Researcher: A tryptophan sits among the helical residues of this site on MraZ, a transcriptional regulator from Planctomycetota, with charged strand residues nearby.

The target sequence is: MFITGEVRRTIDDRFRLTLPPDFAEGISDEDGNVIVAKERTGCLSLWRSEEWKKRLDSGVELLRQKIDSGRMEGRWGDVQRLGRLLSTRHQQVTLAKRSRLLIPEGFRQFLGSTAGQEVVVVGAVICVEIWNPDNWLDVLKTEMPDFGDLFKTLTE

The starting 68-residue minibinder is: DEELKAFLRFLLRNFKAHRSFARREYYKKHGYYPNEDDDSLSGDEIFNLIRFFRRFVRATRRALRRLS

In silico complex, binder last:
Amino acid sequence: MFITGEVRRTIDDRFRLTLPPDFAEGISDEDGNVIVAKERTGCLSLWRSEEWKKRLDSGVELLRQKIDSGRMEGRWGDVQRLGRLLSTRHQQVTLAKRSRLLIPEGFRQFLGSTAGQEVVVVGAVICVEIWNPDNWLDVLKTEMPDFGDLFKTLTE
Amino acid sequence: DEELKAFLRFLLRNFKAHRSFARREYYKKHGYYPNEDDDSLSGDEIFNLIRFFRRFVRATRRALRRLS
């Protein structure tokens, strides 16, 4: 399932954000639940719960295999500490009316947005991203050189 | 051939969205939308981004017309 697009949305005065219906469908489970994760400063990512669990389970399984093989002997406490840190960087949220996200309080500062502010909502293939506009502008500026080869191909 | 058209339509949508976003950011900074043909604005970083994505939109439209 591929989620694509770039749209502008406004965070209302209660920190709710309405997602495009196709974006919401792509990341919500049958109960309307999504995972909100801190992706990088100025960006939150939204994931279908089963995809997010695959991501976490794969990482934990790799670490478990290394511990069982003795390669990380004595490091299980560090894995647990990392797990607790990572757990504070994501949260399950239920979408209202299958499209309205209440941005959790602990994630608002990370996004860097205030109520009434416009954000950019991006379909990032396997997840949805919510970007602070200033940070999204920086992303686009950084990627301009990479478009040069594509532009040459399209114009030839 | 239908796959290539679909990919080009995808690119066109993305380039149009990038241009639209950059135009909005320009408006937030300056209080008006730029005349994109006014070369005197080329000292502005956001203006240059608008023009850059406009070139991609035009190139992608040309490529789609060739396949029609």

How do they meet?

Modeller: All structures and binding effects here are computed, not measured. The binder's first helix faces that tryptophan, W136, and the target's E6, R8 and E118. Its second helix lies against the target's L137, L140, K141, M144 and F151.

Researcher: Take each variant against the best design so far. What happens to binding with the binder mutation F56M?

Modeller: It likely goes up, so M56 is carried forward. Both side chains reach from the second helix to the target's F151. Flexible methionine may fit against that ring more easily than a rigid phenylalanine.

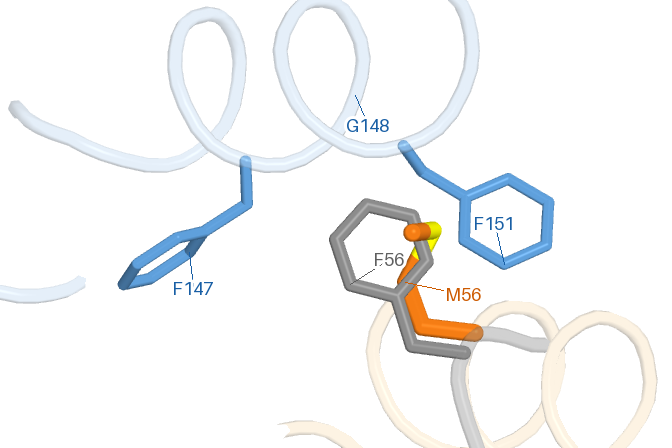
F56M beside target F147, G148 and F151, with the old side chain gray, the new one orange and target residues blue. Dashes in these pictures mark polar contacts in a single prediction; a bond that most other predictions lack is treated as absent in the text.

Researcher: Should R24Y with G43D bind worse than the best design so far?

Modeller: Yes, it is predicted to bind worse. Tyrosine in the first helix still touches the target's R8 and E118 but gives up the salt bridge to E118. Loop position 43 makes no steady contact either way, though its share cannot be separated.

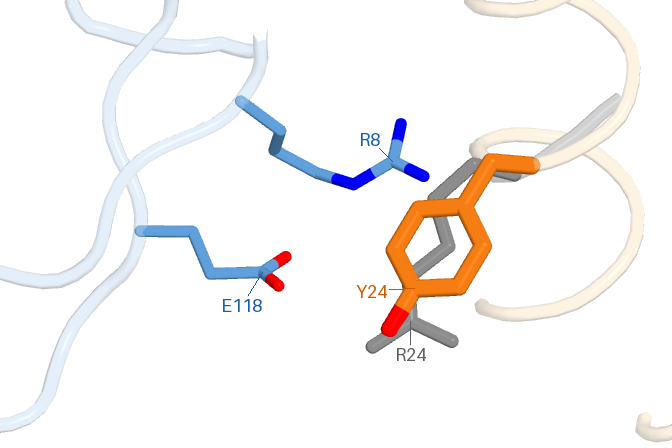
R24Y with target R8 and E118.

Researcher: True or false: with F21S and T60F, the binder no longer binds as well.

Modeller: True, predicted binding is far worse. F21 had nestled against the target's V120, P133, W136, L137 and L140, and T60 against its F151. The variant has no reliable placement. Serine probably leaves that hydrophobic patch uncovered, and extra bulk at 60 may contribute.

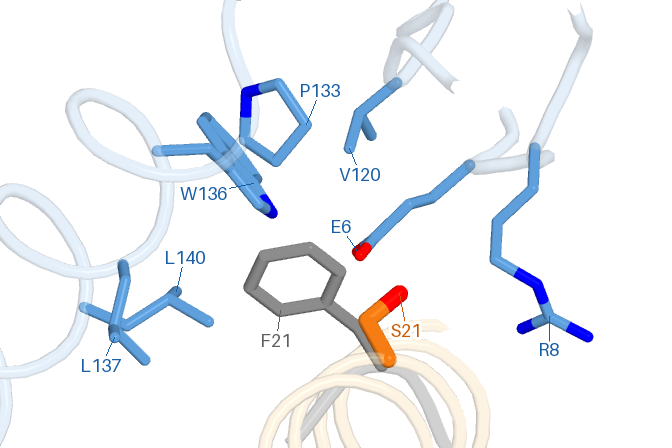
F21S laid onto the earlier design's pose, with target V120, P133, W136, L137 and L140.

Researcher: Verdict on A17I with M56I?

Modeller: Strongly detrimental in the prediction. A17 lay against the target's E6 and M56 against its F151, but the new arrangement is too uncertain to read. Isoleucine branches close to the backbone and could crowd either spot.

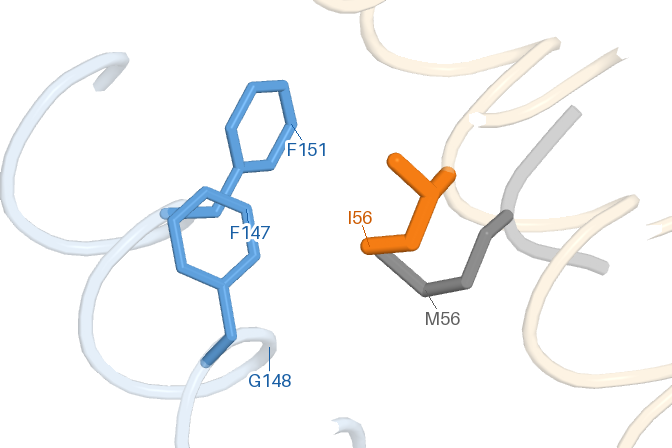
M56I near target F147, G148 and F151.

Researcher: What happens to binding when the binder carries F21V and T60N?

Modeller: It probably deteriorates sharply, and no dependable bound structure emerges. Valine is hydrophobic but may be too short to replace the ring beside the target's W136. Asparagine also puts a more polar group where threonine met the target's F151.

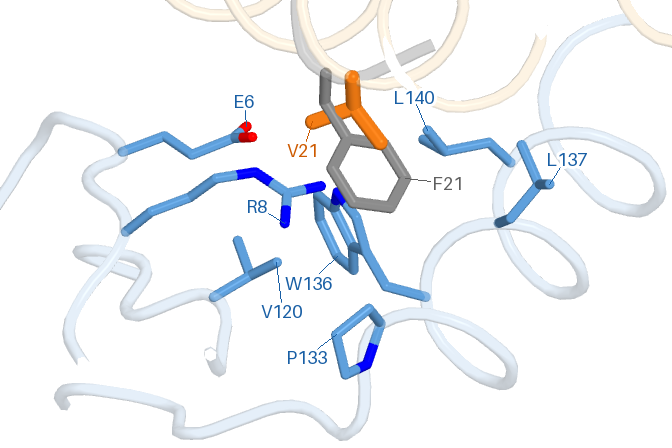
F21V among target V120, P133, W136, L137 and L140.

Researcher: What happens to binding in the F52I variant?

Modeller: It likely goes down a long way. F52, in the second helix, rested on the target's M144 and F147, and with isoleucine the binder cannot be placed confidently. This mutation comes alone, which suggests the position needs the reach or flat face of a ring as well as hydrophobicity.

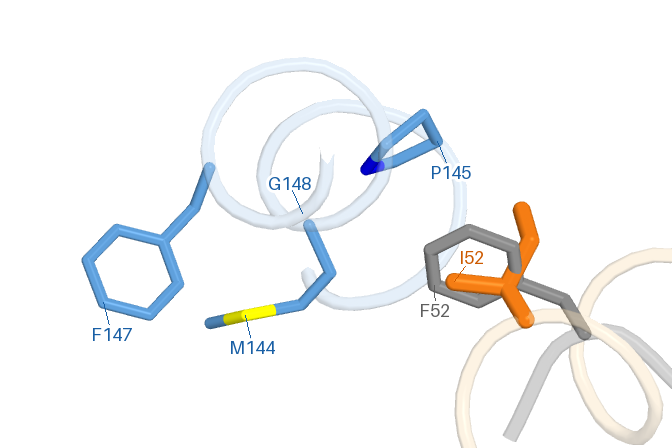
F52I beside target M144, P145, F147 and G148.

Researcher: Should F21I together with F52I bind worse?

Modeller: Yes, far worse by prediction, with no trustworthy pose. The binder loses the rings that faced the target's W136 and M144. Since F52I alone does similar damage, this says little about isoleucine at 21.

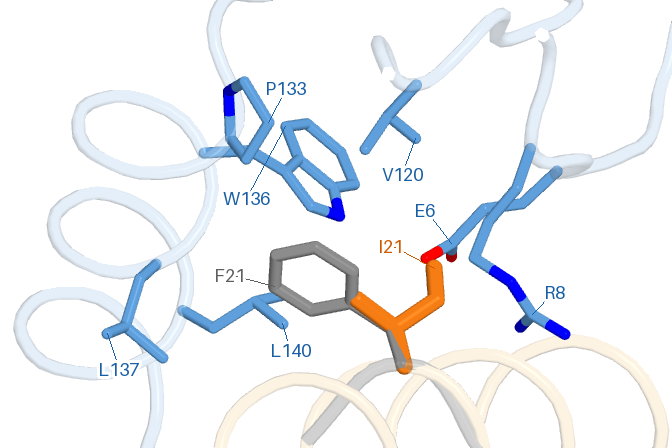
F21I laid onto the earlier design's pose, near target V120, W136 and L140.

Researcher: True or false: S20E with F52Y weakens binding.

Modeller: True, it is expected to bind less well. S20 only grazed the target's R8, and E20 has no steady partner. Y52 keeps the target's M144 and hydrogen bonds to the backbone there and at G148, but loses F147, while binder L49 loses target L140. The new bonds may not repay the lost packing.

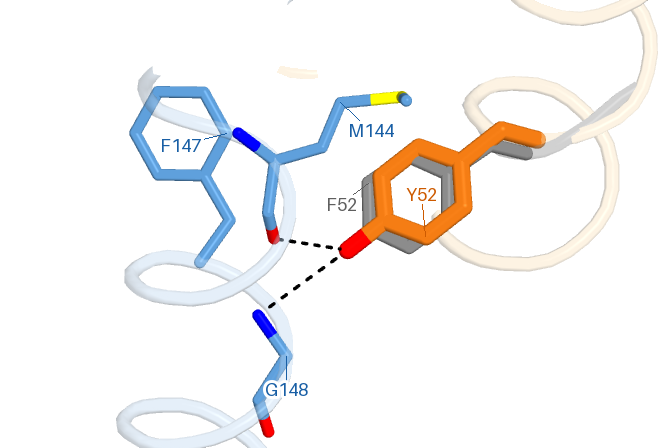
F52Y with target M144, F147 and G148.

Researcher: Verdict on A17S with E45A?

Modeller: Predicted to be very detrimental. Serine still meets the target's E6, as alanine did. In the second helix, A45 only brushes the target's K141, where glutamate formed a salt bridge. Losing that charge pair is a plausible cause, though serine may also be costly.

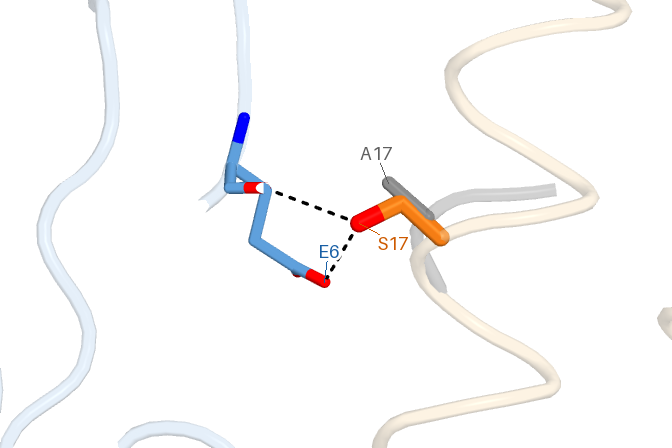
A17S next to target E6.

Researcher: What happens when the binder carries F10Q and R24K?

Modeller: Binding probably deteriorates. Q10 stays against the target's loop residue T4 and adds a hydrogen bond to it. K24, like arginine, pairs with the target's E118 while sitting near its positive R8. These contacts do not readily explain the decline.

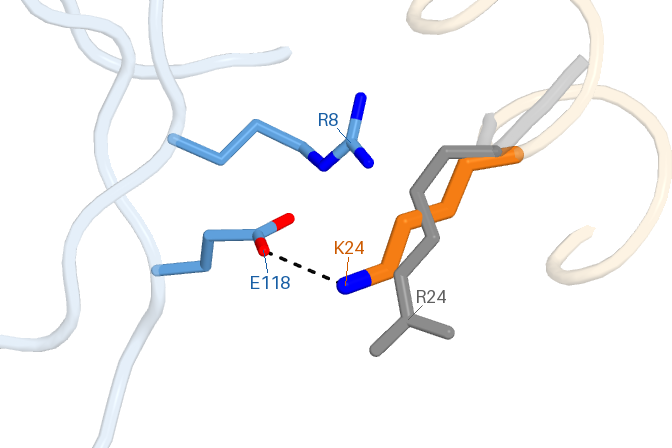
R24K beside target R8 and E118.

Researcher: What happens to binding in the variant with R24Y and A59L?

Modeller: It likely drops steeply. Tyrosine again forfeits the salt bridge to the target's E118, while leucine keeps alanine's contact with its F151. Binder L11 gains target F151 and binder F7 loses target L154, so the larger residue at 59 may shift how the helices sit.

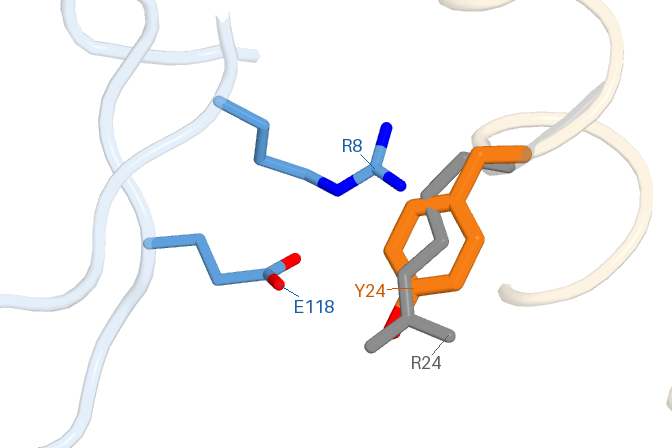
R24Y near target R8 and E118.

Researcher: Should F10I with R24H bind worse than the best design so far?

Modeller: No, it is predicted to bind better, and both mutations are kept. I10 touches the target's F2 as well as T4, and binder R13 gains a hydrogen bond to T4. H24 replaces the salt bridge to the target's E118 with a hydrogen bond and still lies against its R8. Mostly neutral histidine may ease repulsion there, though either mutation could supply the gain.

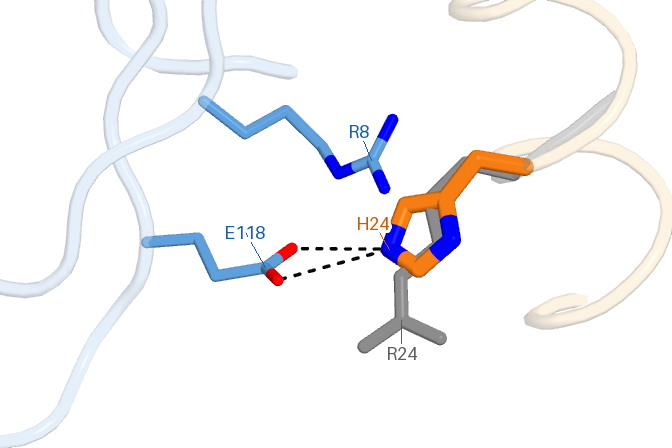
R24H with target R8 and E118.

Researcher: True or false: with H18V and F21I, the binder binds less well.

Modeller: True, much less well in the prediction, and its position becomes uncertain. H18 hydrogen bonded to the target's E6 and touched its L140. Valine's side chain cannot make that bond, and isoleucine removes the ring at 21, so either loss could be responsible.

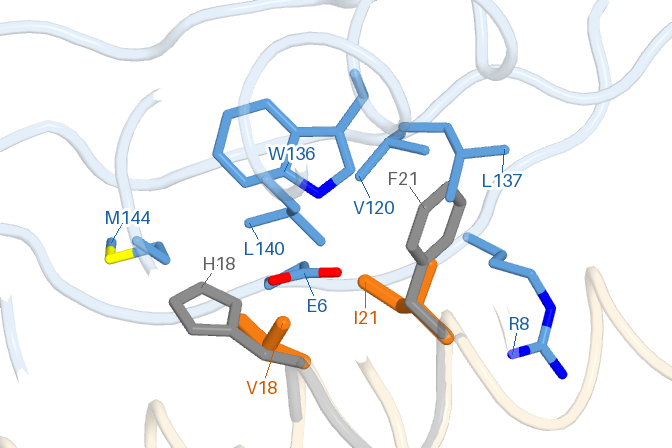
F21I and H18V laid onto the earlier design's pose, with target E6, V120, W136 and L140.

Researcher: Verdict on H24Q with I46Q?

Modeller: Detrimental, as modelled. Q24 stays against the target's R8 but loses the hydrogen bond to its E118. Q46 still meets the target's L137, though a polar amide probably suits leucine less than isoleucine does. Binder E45 also loses its packing against target K141.

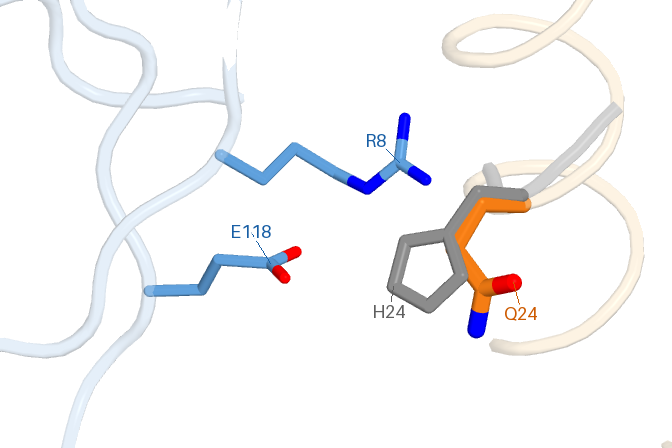
H24Q beside target R8 and E118.

Researcher: What happens when the binder carries F7L and R13K?

Modeller: Binding probably improves, and both are carried forward. Early in the first helix, L7 reaches the target's L154, whereas F7 had no steady contact in the best design so far. K13 preserves arginine's hydrogen bond to the target's T4. The leucine pairing may explain the gain, but it is not isolated.

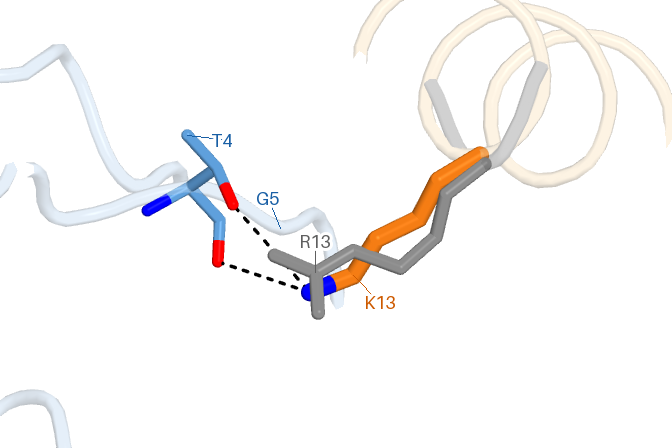
R13K near target T4 and G5.

Researcher: What happens to binding with E3A and R19Y?

Modeller: It likely stays put, and neither is kept. These first-helix positions have no steady target contact before or after. Binder H24 gains packing against the target's E118 and binder K28 forms a salt bridge to it, without evident benefit.

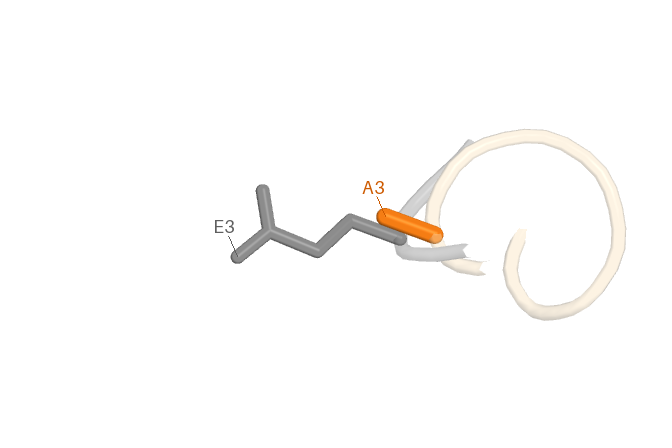
E3A, with no target residue close enough to be drawn.

Researcher: Should E25M with L49V bind worse?

Modeller: No, it is expected to bind better, and both are kept. E25 sat near the target's D134, another negative charge, whereas M25 rests on its P133. In the second helix, V49 keeps the target's K141 and trades L137 and L140 for M144, which binder F53 now touches too. Replacing repulsion with a nonpolar contact is a reasonable explanation, though the repacking may contribute.

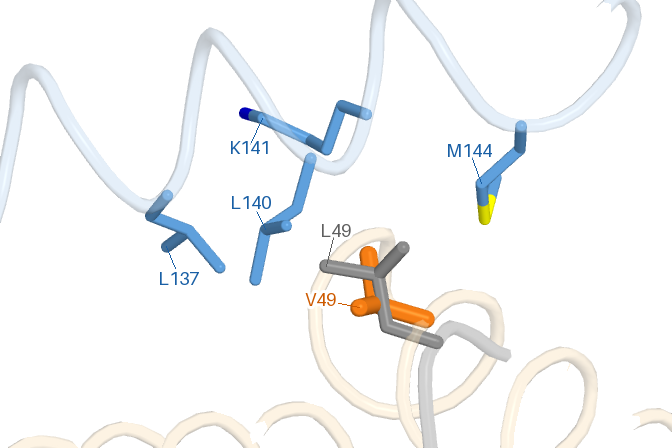
L49V among target L137, L140, K141 and M144.

Researcher: True or false: F21Y with M25V weakens binding.

Modeller: True, predicted binding is far weaker. Y21 hydrogen bonds to the backbone of the target's P133 and reaches its R8, but stops packing against P133 and L140. V25 leaves P133 and only skims target L137. Binder I10 and I46 lose target T4 and L137, respectively. The added hydroxyl, the shorter neighbour or both may displace the binder.

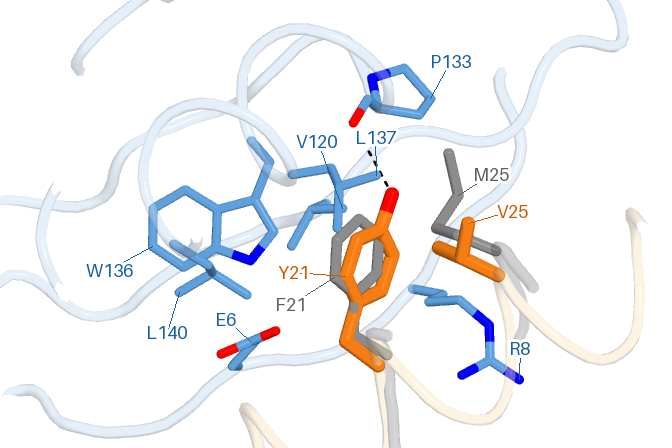
F21Y and M25V with target R8, P133, W136, L137 and L140.

Researcher: Verdict on Y26W with V49L?

Modeller: Neutral in the prediction, so neither is adopted. Position 26 has no steady target contact with either ring. L49 adds the target's L137 and L140 to K141 and M144, while binder F53 loses M144. Restoring leucine at no apparent cost hints that the earlier gain owed more to E25M.

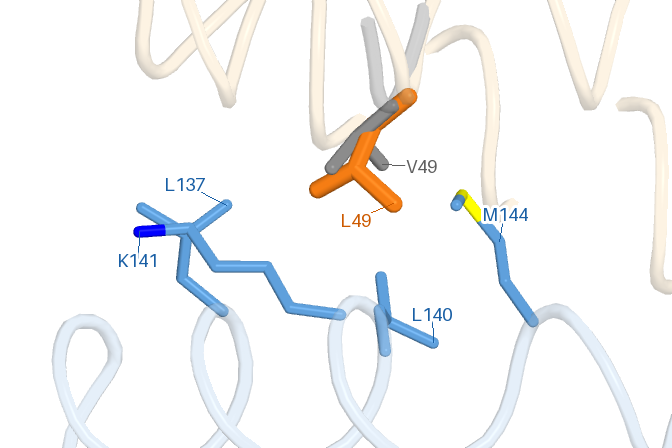
V49L beside target L137, L140, K141 and M144.

Researcher: Which design ranks best overall?

Modeller: The one carrying F7L, F10I, R13K, R24H, E25M, L49V and F56M. It is predicted to bind far better than the start, with a confidently modelled interface.

Its sequence is: DEELKALLRILLKNFKAHRSFARHMYYKKHGYYPNEDDDSLSGDEIFNVIRFFRRMVRATRRALRRLS

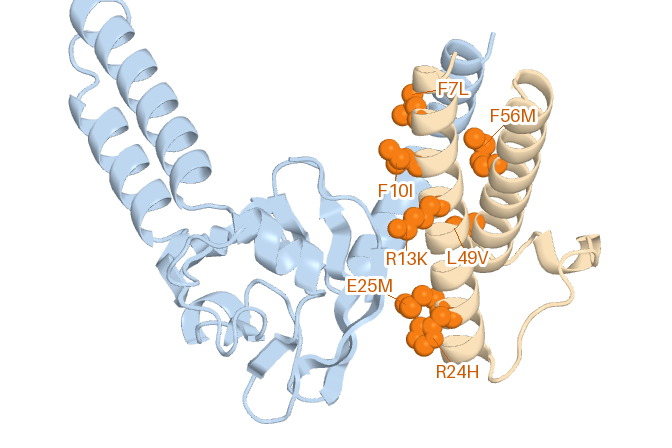
The whole final complex, with the target pale blue, the binder pale orange and side chains that differ from the start as orange spheres.

Researcher: What does this target want from a binder?

Modeller: The predictions favor two phenylalanines: F21 on the target's hydrophobic patch around W136, and F52 against its M144 and F147. The evidence is most direct for F52, since F21 never changes alone. Around them, they favor nonpolar side chains, with M56 on target F151, M25 on target P133, I46 on target L137, L7 on target L154 and I10 on target T4. Position 49 appears to accept valine or leucine.

Among polar contacts, the favored designs pair H18 with target E6, H24 with target E118 and E45 with target K141, and keep a small alanine at 17. Most of these preferences rest on paired mutations. The predictions argue against removing or hydroxylating either key ring, dropping the polar bond at 24, or placing a negative charge beside target D134. An added hydrogen bond is no assurance of better predicted binding, especially where hydrophobic packing is lost.